The target is a transcriptional regulatory protein from Geomicrobium.

Target sequence: MIRVLICEDDFRVANVHESLVGQFSSFKCVGKATNVQTMMDQINEQDIDLILLDLYLPDGLGVEQIMNVKAAAPNVDIIVITASDERDHVQQAIRYGVYDYIIKSHSFERLEQSLANYVSYFNLMNRSAPFDQEHIDQLLERSLKPESSDFSDLPKGIDGMTLQHVQQLLKAMAEGVTAEEMGENLGASRTTARRYLEYLIQLERAVAMPVYGVVGRPERKYFLK

Starting nanobody, numbered sequentially along the chain: QVQLVESGGGLVQAGGSLRLSCAASGSTFGYQVMGWYRQAPGKQRELVAAIVDDGITNYADSVKGRFTISRDNAKNTVYLQMNSLKPGDTAVYYCNLFLLDSGDKEDYWGQGTQVTVSS

Folding the sequences together gives this model.
């Protein structure tokens, strides 16, 4: 169980990030902070494994927050999620050793992939046995899938490679799939999976139908056309 | 376009209850946070309560324990159950839909519904 602190000045964005984190069984959001002071207080009050950090907070700015966090809690990993694409911010964050740097204008899929990869990284980092060279290589590998632009007129927030992957999975799942099942297969949130599925419906390449189970509400299932 | 239709406001005596509802219509993509804000005369609009479609909630301190926000995802409708109402709760209550899509923030607002709590 990876304990996550979310640091974001807009409480609504923080709630969205908490919801996204909560769709993964390996993570638990243990707090949210809308400013640096609250973030540092929580770091000192409880055990935190991972911080989702916006560089722009009302009482602090720039990459100095990364160093302050590392000084207070040396074993905490950081994923930066920020609007900043400034060269200096990116370079310094990388040099300070953040696990990942995500520009907010990218799809939430990018964050979801980072979280999924982090689970493997966390488990490997916390093994009790000595590391061999293969373990070290895995820890130092940055699994960055380049975003595909195969379809230049795709909507913002839709990645072409992911869209192809969703179509392939739908083709393989002739019995239909819920957004939750698609998310599990993609390593993505239910909400992100639903976005891709609904986009395919908009393109008339998929259909959705209610399917009634033994108990409970009908489920919306998606099928490739 | 997204449209928000609010209902349930009115006049109530202190200690009473009201239930507000807000139905959202239109196509949306991304993560949604729905909620209620209120504005009393001469004051700034303030958060009352917000809810994400998976049930994560936020409440203003002044309403915790008295108000409950809930959401029916099938109807895309949010409800605010307001109990133990006080004269200080008197305000226009606005439904809000906040969309977050790849860093882009969009807010949609309802027309507002008046809540008046008499002493």
């Amino acid at each position: 169980m990876i304990r996550v602190l979310i640091c974001e000045d807009d409480f609504r964005v923080a709630n969205v990030h908490e919801s996204l984190v909560g769709q993964f069984s390996s993570f638990k959001c243990v707090g949210k902070a809308t400013n640096v002071q609250t973030m540092m207080d929580q770091i000192n009050e409880q055990d935190i494994d991972l911080i989702l950090l916006d560089l722009y907070l009302p009482d602090g700015l720039g990459v100095e927050q990364i160093m302050n966090v590392k000084a207070a809690a040396p074993n905490v990993d950081i994923i930066v999620i920020t609007a900043s694409d400034e060269r200096d911010h990116v370079q310094q964050a990388i040099r300070y050793g953040v696990y990942d740097y995500i520009i907010k204008s990218h799809s939430f899929e990018r964050l979801e992939q980072s979280l999924a990869n982090y689970v493997s990284y966390f488990n490997l980092m916390n093994r009790s046995a000595p590391f061999d060279q293969e373990h070290i290589d895995q820890l130092l590998e940055r699994s960055l899938k380049p975003e595909s632009s195969d379809f230049s007129d795709l909507p913002k927030g839709i990645d072409g490679m992911t869209l192809q992957h969703v179509q392939q999975l739908l083709k393989a799942m002739a019995e239909g799939v819920t957004a939750e099942e698609m998310g599990e297969n993609l390593g993505a949130s239910r909400t992100t999976a639903r976005r891709y599925l609904e986009y395919l419906i908009q393109l008339e390449r998929a259909v959705a139908m209610p399917v009634y189970g033994v108990v409970g509400r009908p489920e919306r299932k998606y099928f490739l056309k | 376009q997204v449209q928000l239709v609010e209902s349930g406001g009115g006049l109530v005596q202190a200690g009473g209850s009201l239930r507000l509802s807000c139905a959202a219509s239109g196509s949306t993509f991304g993560y949604q946070v729905m909620g209620w804000y209120r504005q009393a005369p001469g004051k700034q609009r303030e958060l009352v309560a917000a809810i994400v479609d998976d049930g994560i909630t936020n409440y203003a301190d002044s309403v915790k324990g008295r108000f409950t926000i809930s959401r029916d995802n099938a109807k895309n409708t949010v409800y605010l159950q307001m109990n133990s109402l006080k004269p200080g709760d008197t305000a226009v209550y606005y439904c809000n839909l906040f969309l977050l899509d790849s860093g882009d923030k969009e807010d949609y607002w309802g027309q507002g519904t008046q809540v008046t709590v008499s002493s």

All structures and outcomes here are computed predictions, and no binding was measured.

## Step 1

The binder's Tyr31 rests against target Val16, Leu20 and Phe108 and hydrogen-bonds to Glu112. Binder Phe98 leans on target Arg12, with which Asp107 forms a salt bridge. What does Y31V+F98W+D107S do?

Prediction: The variant scores far below the starting design, which remains the incumbent. No reliable pose emerges. Losing an aromatic ring and a charge pair could hurt, as could the bulkier tryptophan.

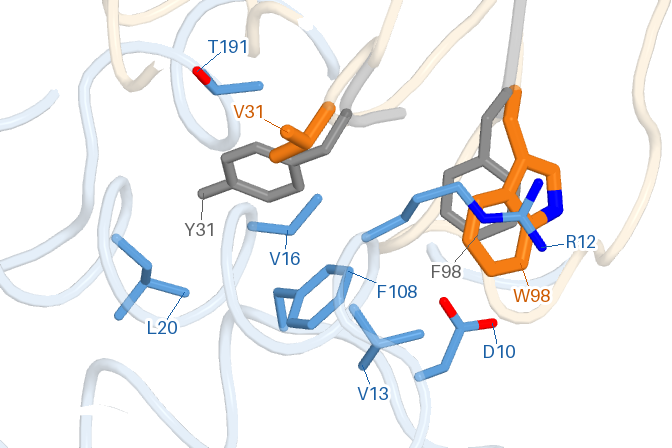
Y31V+F98W overlaid on the earlier pose near target Arg12, Val16 and Phe108, with old side chains gray, new ones orange and target residues blue. Throughout, dashed lines are the polar contacts of just the one model drawn; the discussion ignores those that don't recur across predictions.

## Step 2

Binder Ser102 grazes the target loop from Lys104 to Phe108, while Tyr31 and Phe98 lie against the helix. How does Y31H+F98Y+S102Y fare?

Prediction: The modelled interaction gets much weaker, and the binder's placement is uncertain. More polar rings at 31 and 98, or crowding at 102, may be responsible.

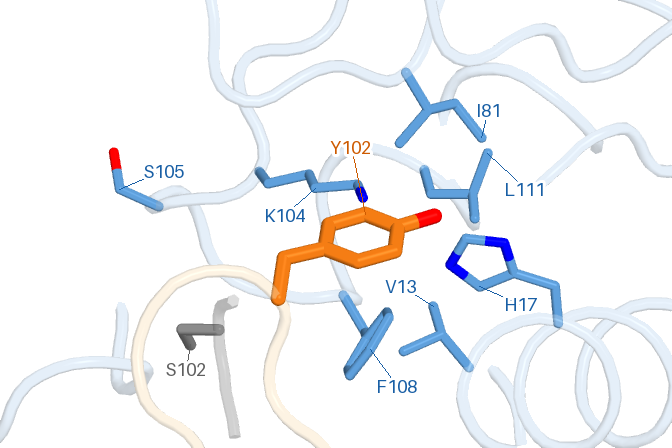
S102Y overlaid on the earlier pose near target Lys104, Ser105 and Phe108.

## Step 3

Asp101, in the binder's CDR3, has no lasting target contact. What follows from D101N?

Prediction: It scores about level with the incumbent and is not kept. The pose shifts and Asn101 brushes target Phe108, suggesting that the charge matters little here.

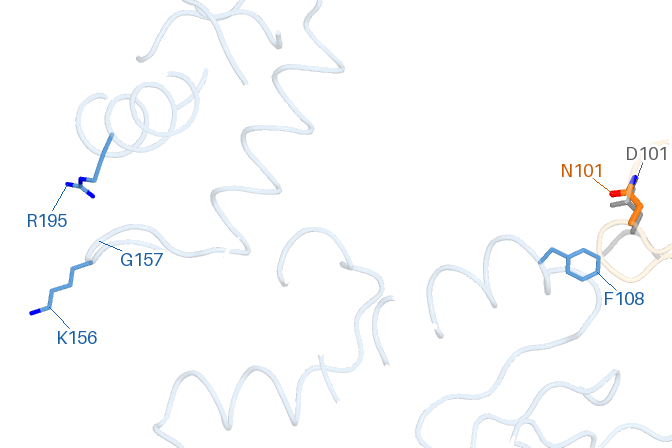
D101N with target Phe108, Lys156 and Arg195.

## Step 4

Binder Tyr31 covers target Val16, Leu20 and Phe108, whereas Asp53 and Asp104 lack consistent partners. What is the effect of Y31T+D53W+D104W?

Prediction: The combination is predicted to destabilize the complex greatly, leaving no dependable pose. Threonine probably cannot cover that hydrophobic patch, though either tryptophan might also interfere.

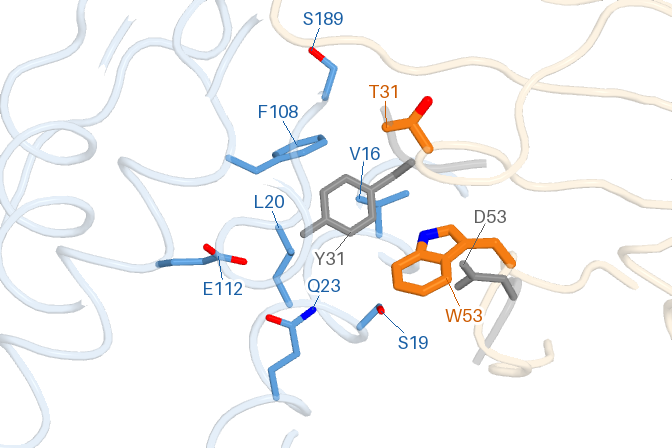
Y31T+D53W with target Val16, Leu20 and Phe108.

## Step 5

Ile56, in the binder's CDR2, lies across target Asn15, Glu18 and Ser19. What happens with I56E?

Prediction: This single substitution scores far below the incumbent. The binder cannot be placed confidently, plausibly because glutamate gives up nonpolar packing and brings a negative charge beside target Glu18.

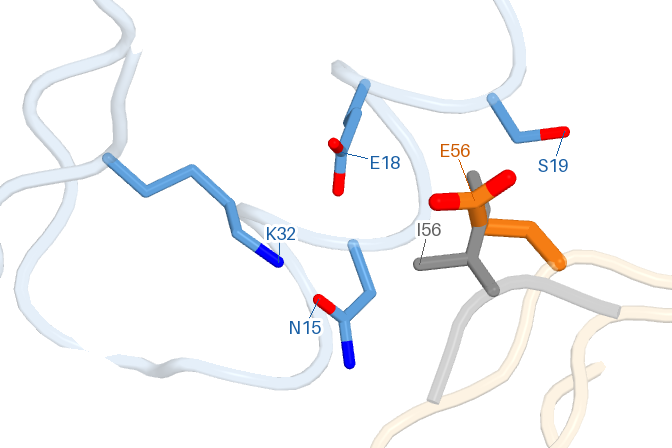
I56E with target Asn15, Glu18 and Ser19.

## Step 6

Binder Gly103 shares a backbone hydrogen bond with target Lys104, Ser102 skims the same loop, and Tyr31 occupies the hydrophobic patch. How does Y31H+S102H+G103E compare?

Prediction: A much weaker modelled interaction results, with no trustworthy pose. Glycine may allow a backbone shape that glutamate resists, but either histidine could also be at fault.

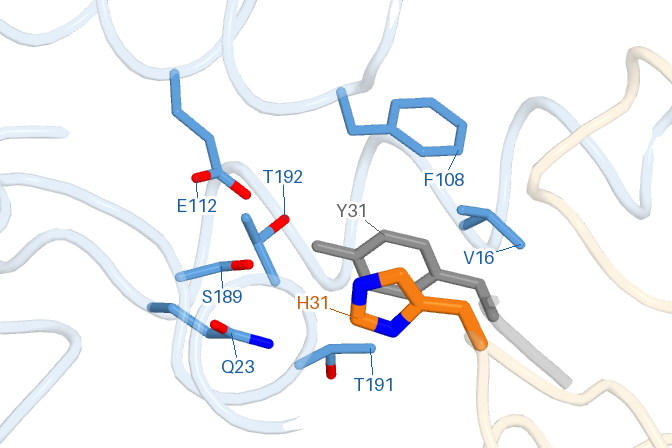
Y31H overlaid on the earlier pose near target Val16, Phe108 and Glu112.

## Step 7

Binder Leu100 nestles against target Val13, Val16 and Phe108. Asn96 just reaches target Arg12, and Asp104 has no regular partner. What does N96D+L100A+D104S do?

Prediction: It scores below the incumbent. In a different pose, Asp96 forms a salt bridge with target Arg12, Ala100 only grazes target Val13 and Lys104, and Ser104 stays unengaged. The new charge pair apparently cannot repay the lost hydrophobic packing.

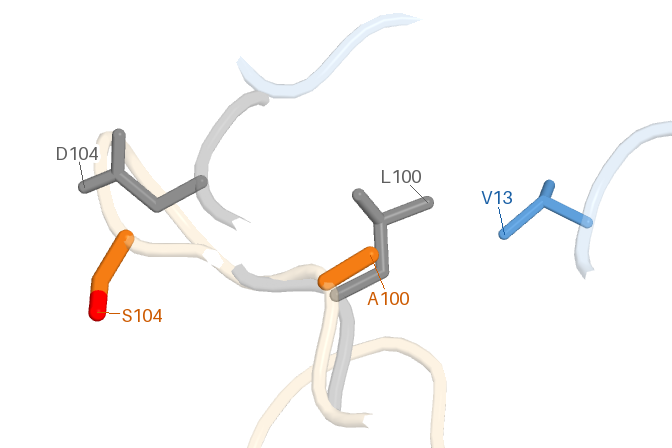
L100A+D104S with target Val13, the old binder overlaid on the new pose.

## Step 8

Binder Asn58 sits against target Phe11 and hydrogen-bonds to Asn15. What comes of N58T?

Prediction: The modelled interaction gets stronger, and this variant becomes the incumbent. Thr58 makes the same contacts, so they do not explain the gain. Its branched side chain may suit the binder's strand better.

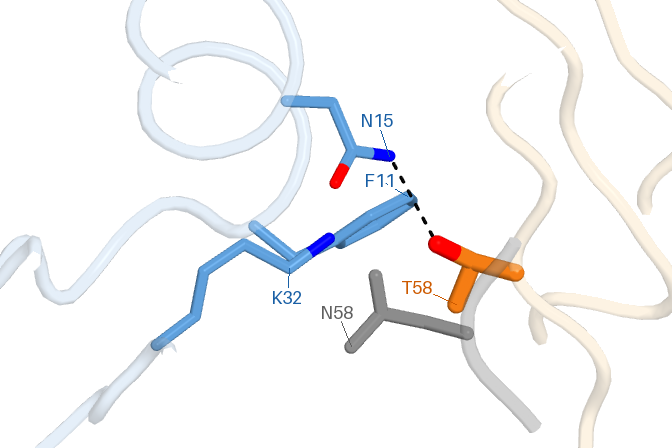
N58T with target Phe11 and Asn15.

## Step 9

Binder Val33 meets target Arg12, and Leu100 fits against target Val13, Val16 and Phe108. Thr28 makes no persistent contact. How does T28K+V33W+L100F fare?

Prediction: It is predicted to destabilize the complex severely. No convincing pose remains, perhaps because large rings overfill spaces suited to valine and leucine.

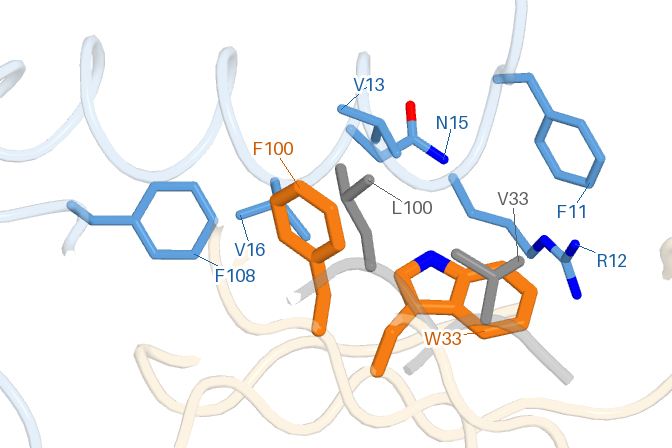
V33W+L100F with target Arg12, Val13, Val16 and Phe108.

## Step 10

With Thr58 in place, binder Asp101 lightly touches target Arg195. What does D101N do in this setting?

Prediction: The modelled interaction is essentially unchanged, so the incumbent stays. Asn101 has no stable partner, which implies that the arginine contact contributes little.

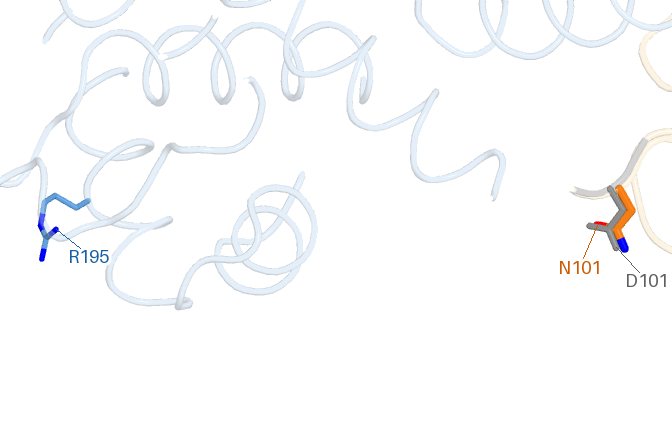
D101N with target Arg195.

## Step 11

In the incumbent, Val52 rests on target Asn15, Asp53 forms salt bridges with target Arg190 and Arg194, and Phe98 lies against target Arg12 and Val13. What about V52Q+D53Y+F98W?

Prediction: The variant scores far below the incumbent and has no reliable pose. Lost charge pairs and added bulk are both plausible causes that this step cannot separate.

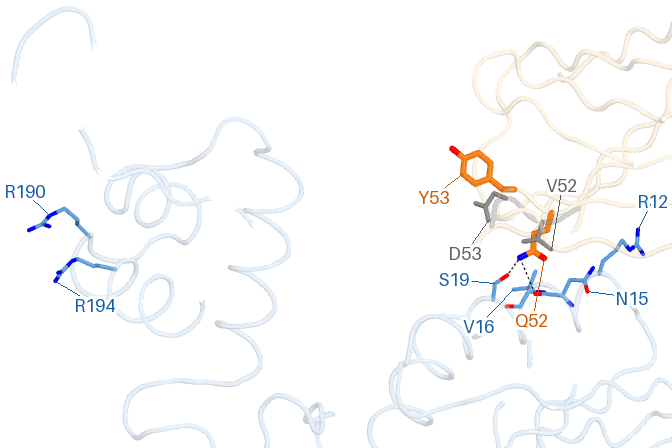
V52Q+D53Y with target Asn15, Arg190 and Arg194.

## Step 12

F98Y adds a hydroxyl to the binder ring that contacts target Arg12 and Val13. What is the result?

Prediction: The modelled interaction gets far weaker, with the pose unresolved. The site probably has little tolerance for extra size or polarity, consistent with the poor showing of every variant carrying Tyr98 or Trp98.

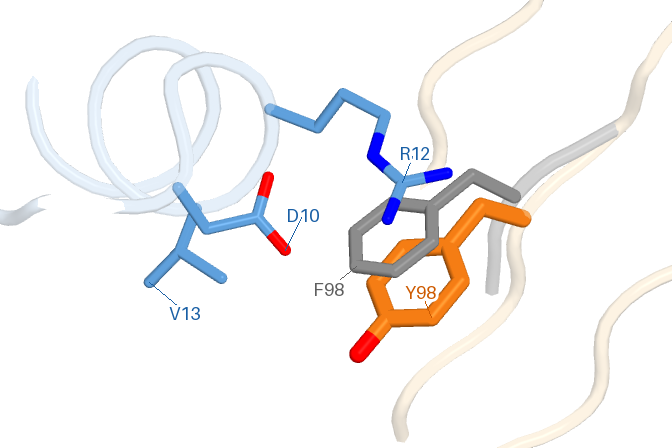
F98Y overlaid on the earlier pose near target Asp10, Arg12 and Val13.

## Step 13

Binder Asp101 brushes target Arg195, Ser102 skims target Lys104 to Phe108 and Lys156, and Asp104 is unengaged. How does D101N+S102G+D104L compare?

Prediction: It scores above the incumbent and replaces it. Asn101 hydrogen-bonds to the backbone of target His106, and Leu104 settles against that histidine. Gly102 touches the loop lightly, while Gly103 gains a backbone hydrogen bond with target Ser105. Glycine's flexibility may let the two loops fit together. Since D101N alone is neutral, the gain seems to need at least one of its companions.

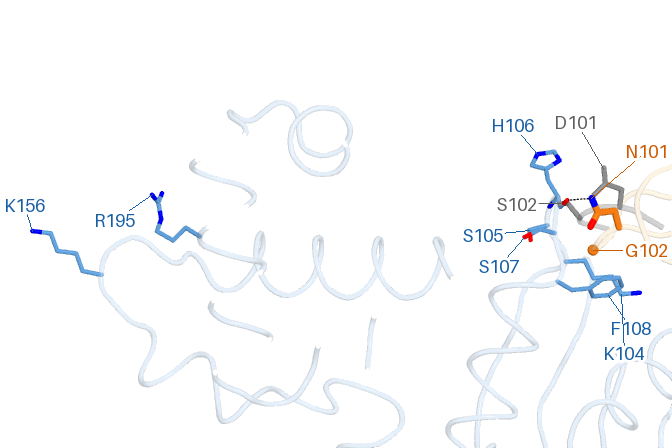
D101N+S102G with target Ser105, His106 and Phe108.

## Step 14

Binder Val52 contacts target Asn15, while neither Asp53 nor Thr57 holds a target partner in the current model. What does V52T+D53A+T57I do?

Prediction: The trio is predicted to stabilize the complex and is carried forward. Thr52 still rests on target Asn15, and Ala53 and Ile57 make no lasting contact. The contacts leave the gain unexplained, and no single substitution can be credited.

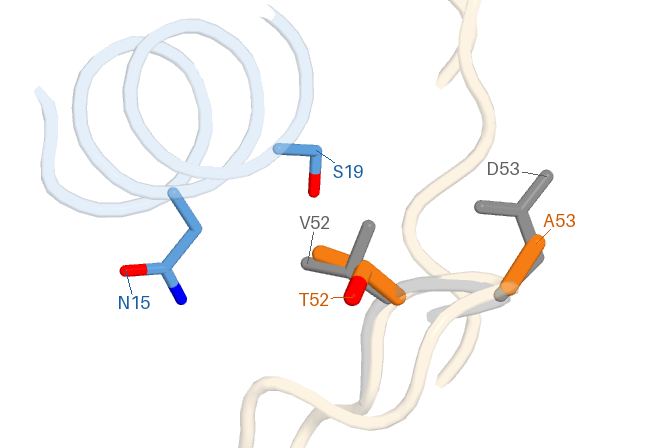
V52T+D53A with target Asn15 and Ser19, the old binder overlaid on the new pose.

## Step 15

Binder Asp54 sits against target Ser19 and hydrogen-bonds to it. What follows from D54G?

Prediction: The modelled interaction gets weaker, so Asp54 stays. Gly54 loses touch with the target. Thr52 picks up a hydrogen bond to target Ser19, and Gly103 one to the backbone of target Lys104. However, Tyr31 loses its contacts with target Ser19 and Gln23, and Asn101 its bond to target His106. The aspartate may therefore help position the whole binder.

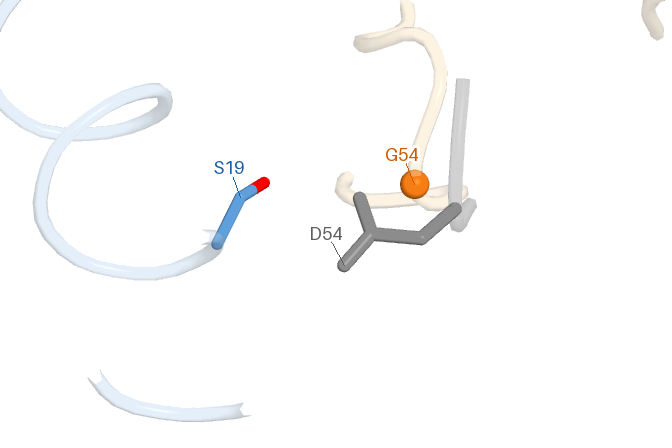
D54G with target Ser19.

## What this target wants

The best design carries V52T+D53A+T57I+N58T+D101N+S102G+D104L and scores far above the start, with a confidently predicted interface.

Final sequence: QVQLVESGGGLVQAGGSLRLSCAASGSTFGYQVMGWYRQAPGKQRELVAAITADGIITYADSVKGRFTISRDNAKNTVYLQMNSLKPGDTAVYYCNLFLLNGGLKEDYWGQGTQVTVSS

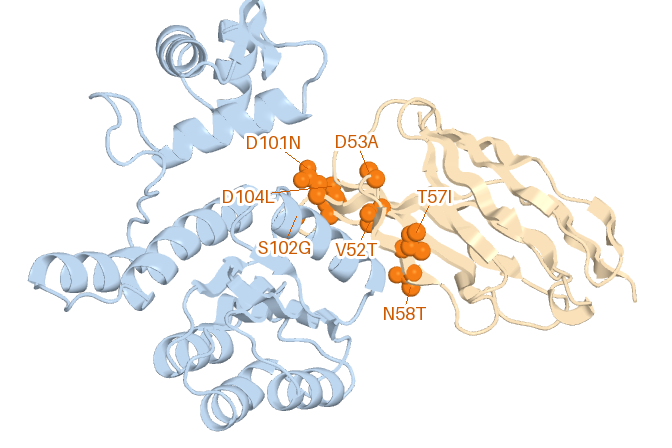
The final complex, with the target pale blue, the binder pale orange and the substituted side chains as orange spheres.

The predictions favor closely fitted hydrophobic side chains along the target helix. Binder Tyr31 and Leu100 cover the patch around target Val16 and Phe108. Binder Val33 and Phe98 meet target Arg12, Leu47 and Ala50 meet target Phe11, and Ile56 lies beside target Glu18.

Around these, they favor small polar residues: Thr52 and Thr58 at target Asn15, and Asp54 at target Ser19. Binder Lys105 and Asp107 complement the charges of target Asp10 and Arg12. In CDR3, the combination of Asn101, Gly102, Gly103 and Leu104 suits target Ser105 and His106.

The clearest things to avoid are tyrosine at binder position 98, glutamate at 56 and glycine at 54, each tested alone. Replacing Tyr31, resizing Leu100 or enlarging Val33 also looks unfavorable, although that evidence comes only from combined substitutions.